Variants of a nanobody against a HicA family toxin

The target is a bacterial HicA family toxin of a type II toxin-antitoxin system.

Target sequence: MGDEYLLARMMRSKAGWGQADLERLYLSFGFDKREGGKHSVYVHPADPRQLRATVARHTSLPTGYVQTAIRLIRLLKEIQSESDP

Starting nanobody, numbered sequentially: EVQLLESGGGEVQPGGSLRLSCAASGFTRSSKAMSWYRQAPGKQREWVSIIGNGGTINYAESVKGRFTISRDNAKNTLYLQMSSLRAEDTAVYYCARNRVLGANKANFEIEQYWGQGTLVTVKP

The two are predicted to dock like this:
Amino acid sequence: MGDEYLLARMMRSKAGWGQADLERLYLSFGFDKREGGKHSVYVHPADPRQLRATVARHTSLPTGYVQTAIRLIRLLKEIQSESDP
Amino acid sequence: EVQLLESGGGEVQPGGSLRLSCAASGFTRSSKAMSWYRQAPGKQREWVSIIGNGGTINYAESVKGRFTISRDNAKNTLYLQMSSLRAEDTAVYYCARNRVLGANKANFEIEQYWGQGTLVTVKP
């Protein structure tokens, strides 16, 4: 479903990733891309406010962007596991 | 019955701090994703922060670095520690808890239970 290999690679090393890498990761986990000027915006349709990230269009990003993606995907998985009967 | 009760709001000077609490009861599980939202006069309710079932945290950009969400699962209580408060933080703050229906990657919905809110006023 999601690209667990890419996620694991980013978790092991957060440096050296660009916008295209984060796009590939977000799209693989069901996020939709929206364009926003100098940034790309990724939202998950289940909760576009809480599951949302803006990523600068650069080939090499500060590690904070990768940390945010890891956090959002972890949060998504936590939410998905919370089904009420 | 599901209940969420916020407390800790009040008046504060710019740069000040407050800690909000949200007591939750009537839920079948003690640990669910919980969120803070706020609504300033004349504006739409906006998301502030979330803490997930496993403890994963996210913040709105406008509050990152100034607000800290935490939870005491034993007490079923959500907290929001607010610091470096500004006039634009003036709002009614609401606690919310997710109810996730049909959860899978393509077909899940989120319904939220809301508290009554607690007013935070940051003086000009």
């Amino acid at each position: 479903m999601g690209d667990e290999y890419l996620l694991a690679r980013m978790m092991r090393s957060k440096a050296g990733w660009g916008q295209a890498d984060l796009e590939r990761l977000y799209l693989s986990f069901g996020f939709d891309k929206r364009e926003g000027g100098k940034h790309s915006v990724y939202v998950h349709p289940a909760d576009p406010r809480q599951l949302r990230a803006t990523v600068a269009r650069h080939t090499s990003l500060p590690t904070g962007y990768v940390q945010t993606a890891i956090r959002l995907i972890r949060l998504l998985k936590e939410i998905q596991s919370e089904s009420d009967p | 019955e599901v209940q969420l009760l916020e407390s800790g709001g009040g008046e504060v000077q710019p740069g000040g701090s407050l800690r909000l609490s949200c007591a939750a009861s009537g839920f079948t599980r003690s640990s669910k994703a919980m969120s803070w939202y706020r609504q300033a006069p004349g504006k739409q309710r906006e998301w502030v922060s979330i803490i997930g079932n496993g403890g994963t945290i996210n913040y709105a950009e406008s509050v990152k670095g100034r607000f800290t969400i935490s939870r005491d699962n034993a007490k079923n209580t959500l907290y929001l520690q607010m610091s470096s408060l500004r006039a634009e933080d003036t709002a009614v703050y609401y606690c919310a808890r997710n109810r996730v229906l049909g959860a899978n990657k393509a077909n899940f919905e989120i319904e939220q239970y809301w508290g009554q809110g607690t007013l935070v006023t940051v003086k000009p």

All structures and binding effects described here are computed predictions, not measurements.

The first trial, T56W in CDR2, is predicted to be severely damaging. In the starting baseline, the binder's Thr56 lies against target helix residues Arg71, Arg74 and Leu75 and hydrogen-bonds to Glu78. The tryptophan variant cannot be placed reliably on the target, which suggests that the ring is too large for this site.

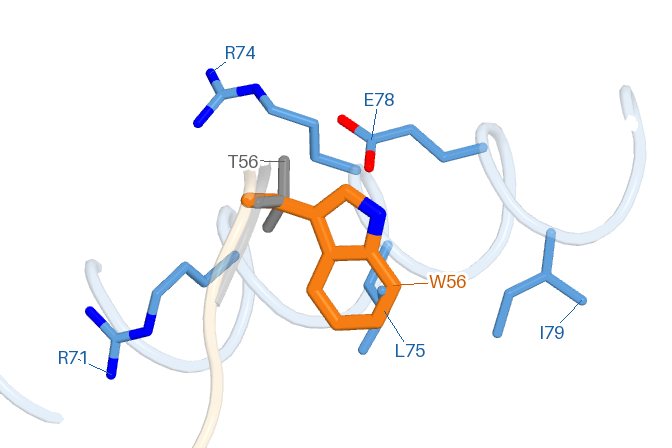
T56W overlaid on the baseline pose, with the old side chain gray, the new one orange, and target residues including Arg71, Leu75 and Glu78 blue. Each close-up shows one of several predicted models, with close polar atoms joined by dashes; the description keeps to bonds found in a majority of the models.

A33S, in CDR1, is predicted to improve binding and enters the baseline. Serine keeps alanine's backbone hydrogen bond to target Glu82 and adds one from its side chain. A hydroxyl that meets the carboxylate with little extra bulk probably explains the gain, although the backbone bond from binder Ile57 to target Arg71 is lost.

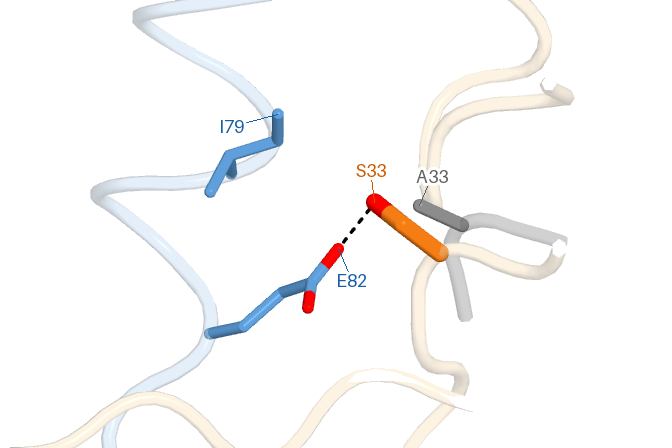
A33S beside target Ile79 and Glu82.

G52Y, in CDR2, gives a large predicted loss. The glycine only grazes target Leu75 and Glu78, and with tyrosine no dependable complex emerges. The absence of a side chain may be what lets this loop approach the helix.

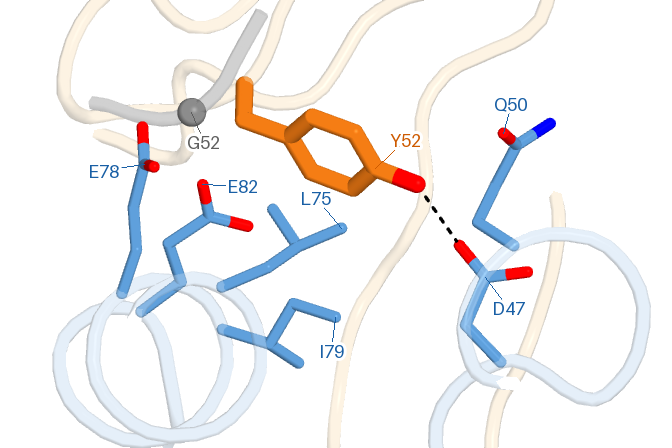
G52Y with target Gln50, Leu75, Glu78 and Ile79.

Q112Y, in CDR3, is superior by the score and is carried forward. Glutamine hardly reaches target loop residues Asp47 and Gln50, whereas tyrosine hydrogen-bonds to both. Its rigid ring plausibly holds the hydroxyl far enough out to meet them, outweighing the lost hydrogen bond between binder Trp47 and target Gln50.

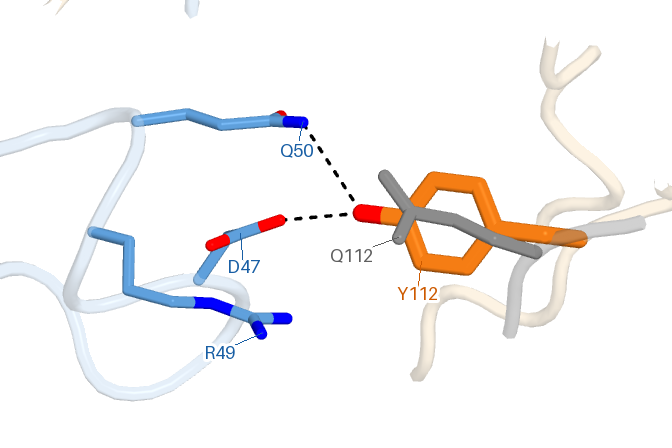
Q112Y near target Asp47, Arg49 and Gln50.

V100N, in CDR3, is predicted to impair binding strongly. Valine rests against target Glu82 and Ser83 and forms a backbone hydrogen bond with Asp84. Asparagine bonds instead to the backbone of target Ile79 and Glu82, while binder Phe108 loses its packing with target His44 and Ala46. The new polar contacts apparently do not repay the disturbed fit.

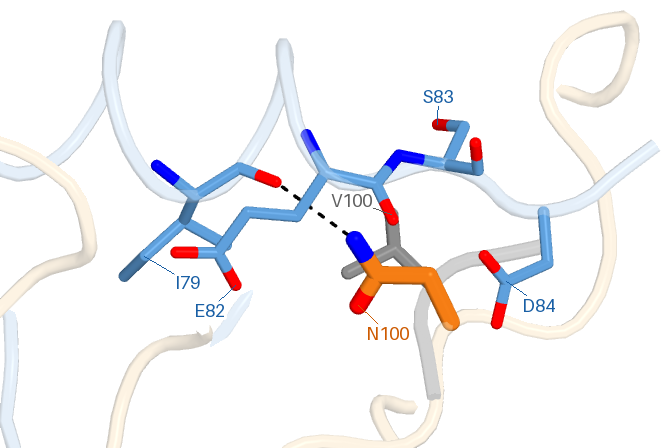
V100N with target Ile79, Glu82, Ser83 and Asp84.

I110E, also in CDR3, is far inferior by the score. Isoleucine makes nonpolar contact with target Ala46 and Ile79, but glutamate finds no stable partner, and binder Lys105 and Phe108 lose packing too. A carboxylate is probably ill suited to a hydrophobic patch near the target's acidic Asp47.

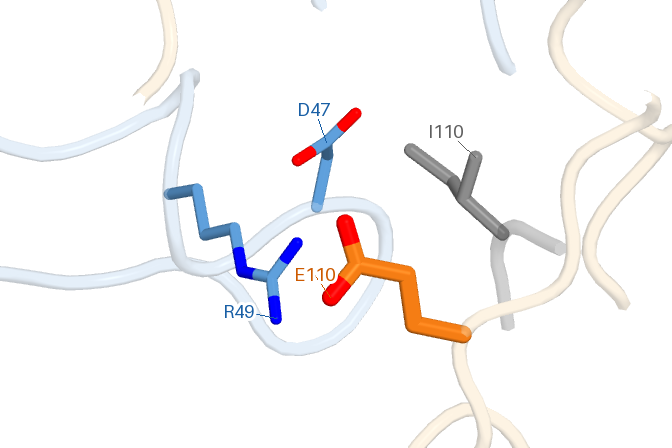
I110E near target Asp47 and Arg49, with the old binder overlaid on the new pose.

F108R, in the same loop, brings a large predicted loss. The phenyl ring sits among target His44, Ala46, Leu76 and Gln80, whereas arginine merely brushes Pro45 and Ala46. A flexible, charged side chain seems unable to replace the ring's broad nonpolar surface.

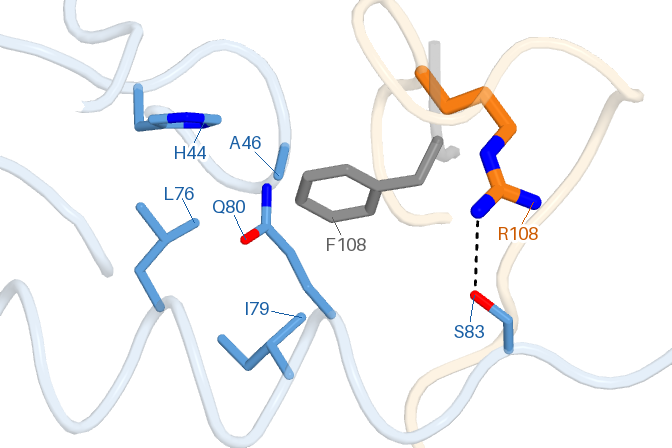
F108R among target His44, Ala46, Leu76 and Gln80.

N53S, in CDR2, leaves predicted binding essentially unchanged and is not adopted. Asparagine hydrogen-bonds to target Glu78, Ser81 and Glu82. Serine gives up the target's Ser81 but still bonds to both glutamates, so either small polar residue appears adequate.

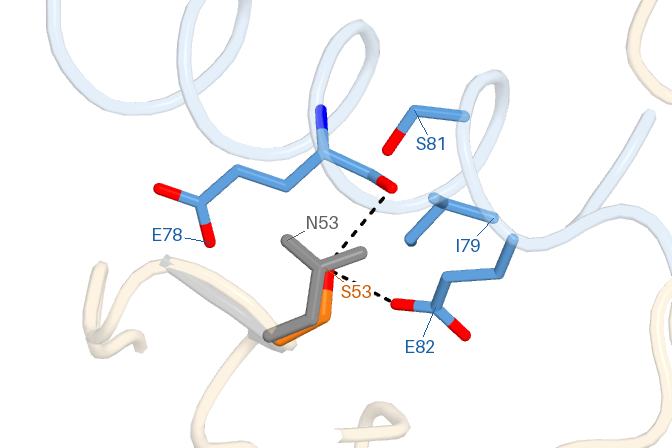
N53S beside target Glu78, Ser81 and Glu82.

T56L is predicted to be highly damaging. Leucine lies against target Arg74, Leu75 and Glu78 but lacks threonine's hydrogen bonds to Glu78. The backbone of binder Gly55 also releases that glutamate, and binder Ile50 loses its packing with target Leu75. Taken with the tryptophan result, this suggests a need for a compact hydrogen-bonding residue.

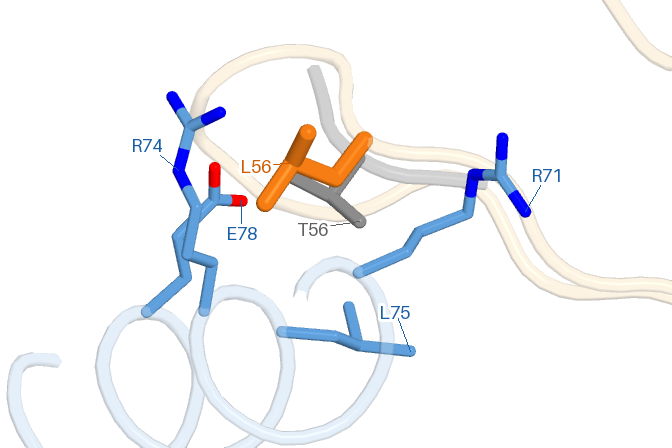
T56L with target Arg71, Arg74, Leu75 and Glu78.

K105Y, in CDR3, is predicted to be tolerated without benefit, so lysine stays. Lysine leans on target Gln80. Tyrosine also reaches target Phe29, Leu76 and Lys77, and its backbone bonds to His44. The contacts do not explain why this wider footprint brings no gain.

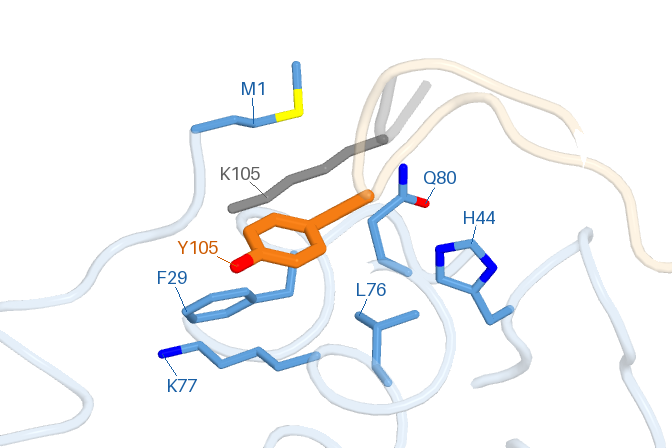
K105Y among target Phe29, His44, Leu76, Lys77 and Gln80.

R29F, in CDR1, yields a predicted gain and joins the baseline. Arginine only skims target Ser81 and Glu82, and phenylalanine has no persistent target contact, so the effect is probably indirect, perhaps through loop shape. Binder Arg97 gains a salt bridge to target Asp84, and binder Arg99 settles against the same residue. The hydrogen bond from binder Lys32 moves from the backbone of target Glu82 to that of Ser83, while some nearby packing is lost.

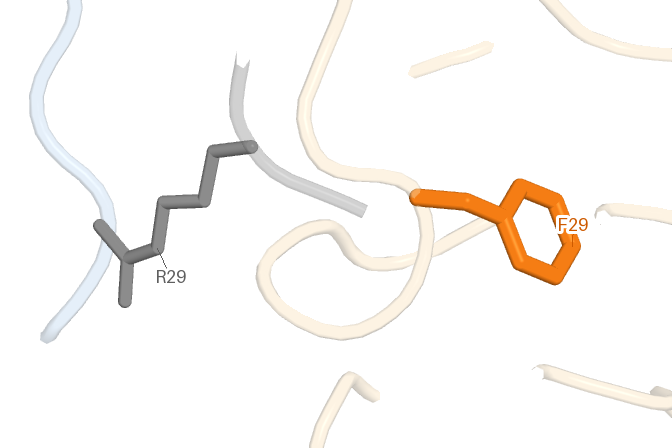
R29F with the old binder overlaid on the new pose and no target residue close enough to draw.

V100N, tried again on this baseline, is inferior by the score. Valine's packing with target Glu82 and its backbone bond to Asp84 disappear, and asparagine makes no lasting contact in return. Binder Lys32 also loses its salt bridge to target Asp84. Both trials suggest that valine helps seat CDR3 against the target's C-terminal loop.

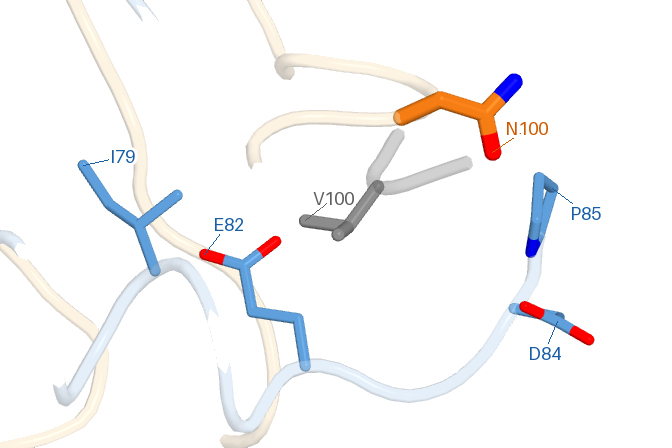
V100N with target Ile79, Glu82, Asp84 and Pro85.

Y112V is predicted to impair binding. Valine is short and has no hydroxyl, and tyrosine's hydrogen bonds to target Asp47 and Gln50 vanish, as does the salt bridge from binder Arg97 to target Asp84. Alongside the earlier glutamine, this implies that the position needs both reach and a polar tip.

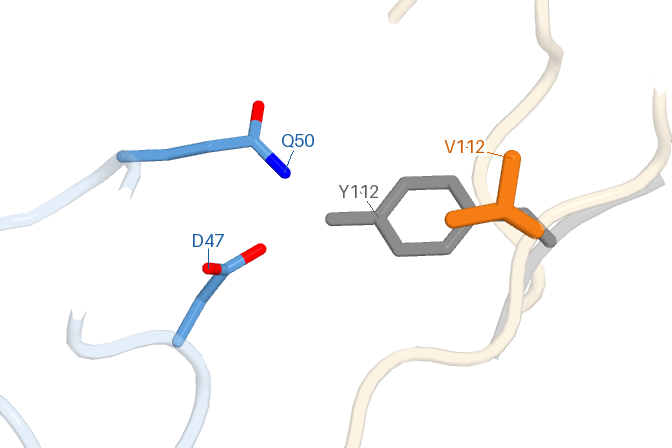
Y112V near target Asp47 and Gln50.

With T56R, the predicted loss is large. Threonine holds target Glu78 while touching Arg71 and Leu75, but the arginine variant has no trustworthy binding geometry. Although arginine could in principle pair with the glutamate, its length and the target's nearby Arg71 and Arg74 probably work against it.

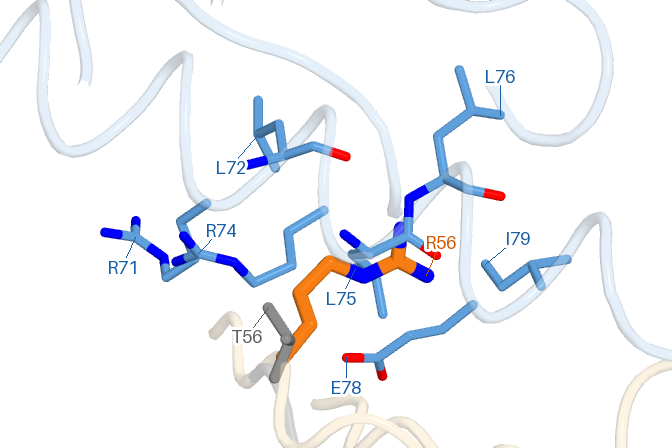
T56R overlaid on the baseline pose, with target Arg71, Arg74, Leu75 and Glu78.

S33R is far inferior by the score. Serine engages target Glu82 through both backbone and hydroxyl, whereas arginine leaves no credible model of the complex. The likely cause is crowding, which a complementary charge cannot offset.

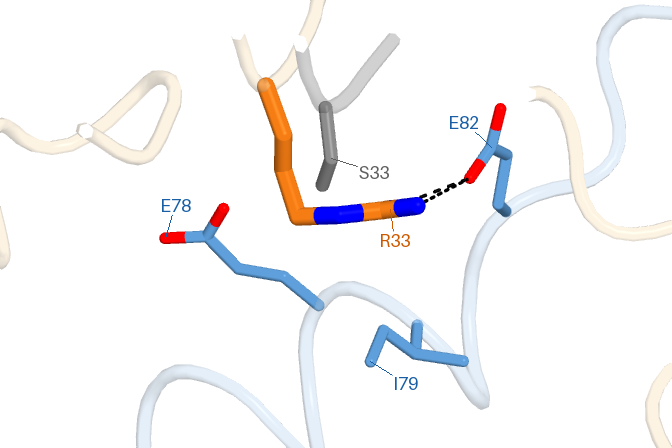
S33R beside target Glu78, Ile79 and Glu82.

N53S, repeated on the current baseline, is neutral by the score, and asparagine is retained. This time serine keeps a hydrogen bond to target Glu82 and rests against it, but drops the bonds to Glu78 and Ser81. Those bonds appear to add little overall.

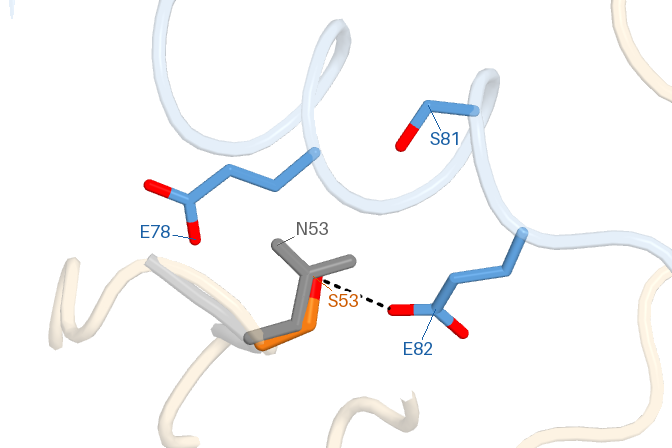
N53S with target Glu78, Ser81 and Glu82.

S31N, in CDR1, makes no appreciable predicted difference and is not kept. Both residues have only glancing contact with target Glu82, consistent with a peripheral position. Binder Lys32 loses its bond to the backbone of target Ser83 at no evident cost.

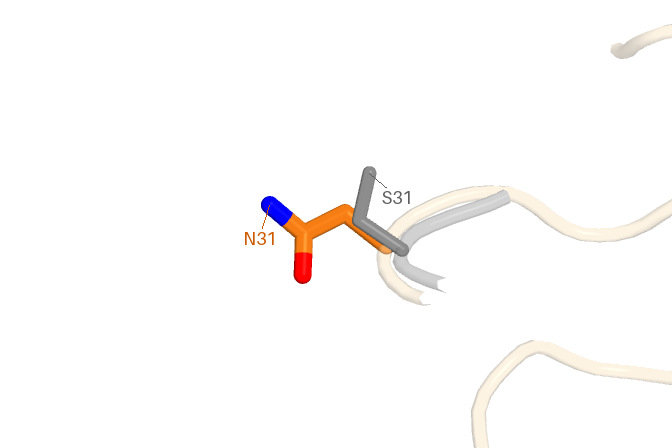
S31N, with no target residue close enough to draw.

S33L is predicted to impair binding severely. Leucine keeps the backbone bond to target Glu82 and presses against Glu78, Ile79 and Glu82, but has no hydroxyl to offer. Binder Asn53 also loses hydrogen bonds to target Ser81 and the Glu78 backbone. As with arginine, extra bulk probably disturbs the close fit against the helix.

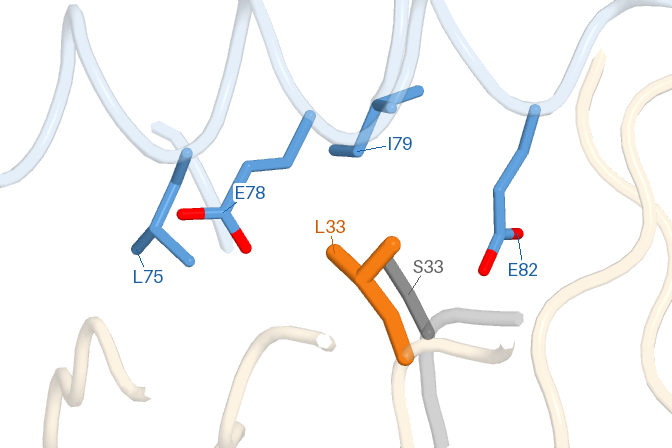
S33L among target Leu75, Glu78, Ile79 and Glu82.

The best design overall is R29F/A33S/Q112Y. It is far superior to the start by the score, and its interface is predicted with moderate confidence.

Final sequence: EVQLLESGGGEVQPGGSLRLSCAASGFTFSSKSMSWYRQAPGKQREWVSIIGNGGTINYAESVKGRFTISRDNAKNTLYLQMSSLRAEDTAVYYCARNRVLGANKANFEIEYYWGQGTLVTVKP

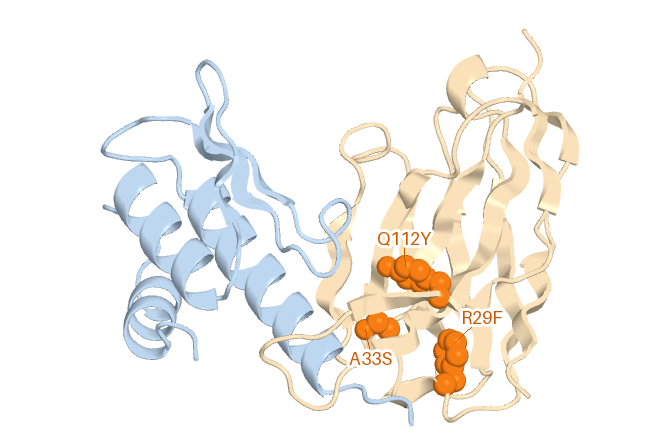
The final complex, with the target pale blue, the binder pale orange and the R29F/A33S/Q112Y side chains as orange spheres.

For this target, the predictions favor small hydroxyl side chains facing its glutamates: binder Thr56 at target Glu78 and binder Ser33 at target Glu82. Nearby, they favor glycine at binder position 52 and accept asparagine or serine at 53. In CDR3 they favor nonpolar packing from Val100, Phe108 and Ile110, together with Tyr112, whose hydroxyl can reach target Asp47 and Gln50. The binder's Lys32 and Arg97 supply positive charge to target Asp84, although neither is varied here. Phenylalanine is preferred to arginine at binder position 29, apparently indirectly, and positions 31 and 105 tolerate the edits tried. The changes to avoid, by these predictions, are added bulk at binder positions 33, 52 and 56, polar or charged replacements at 100, 108 and 110, and a short nonpolar side chain at 112.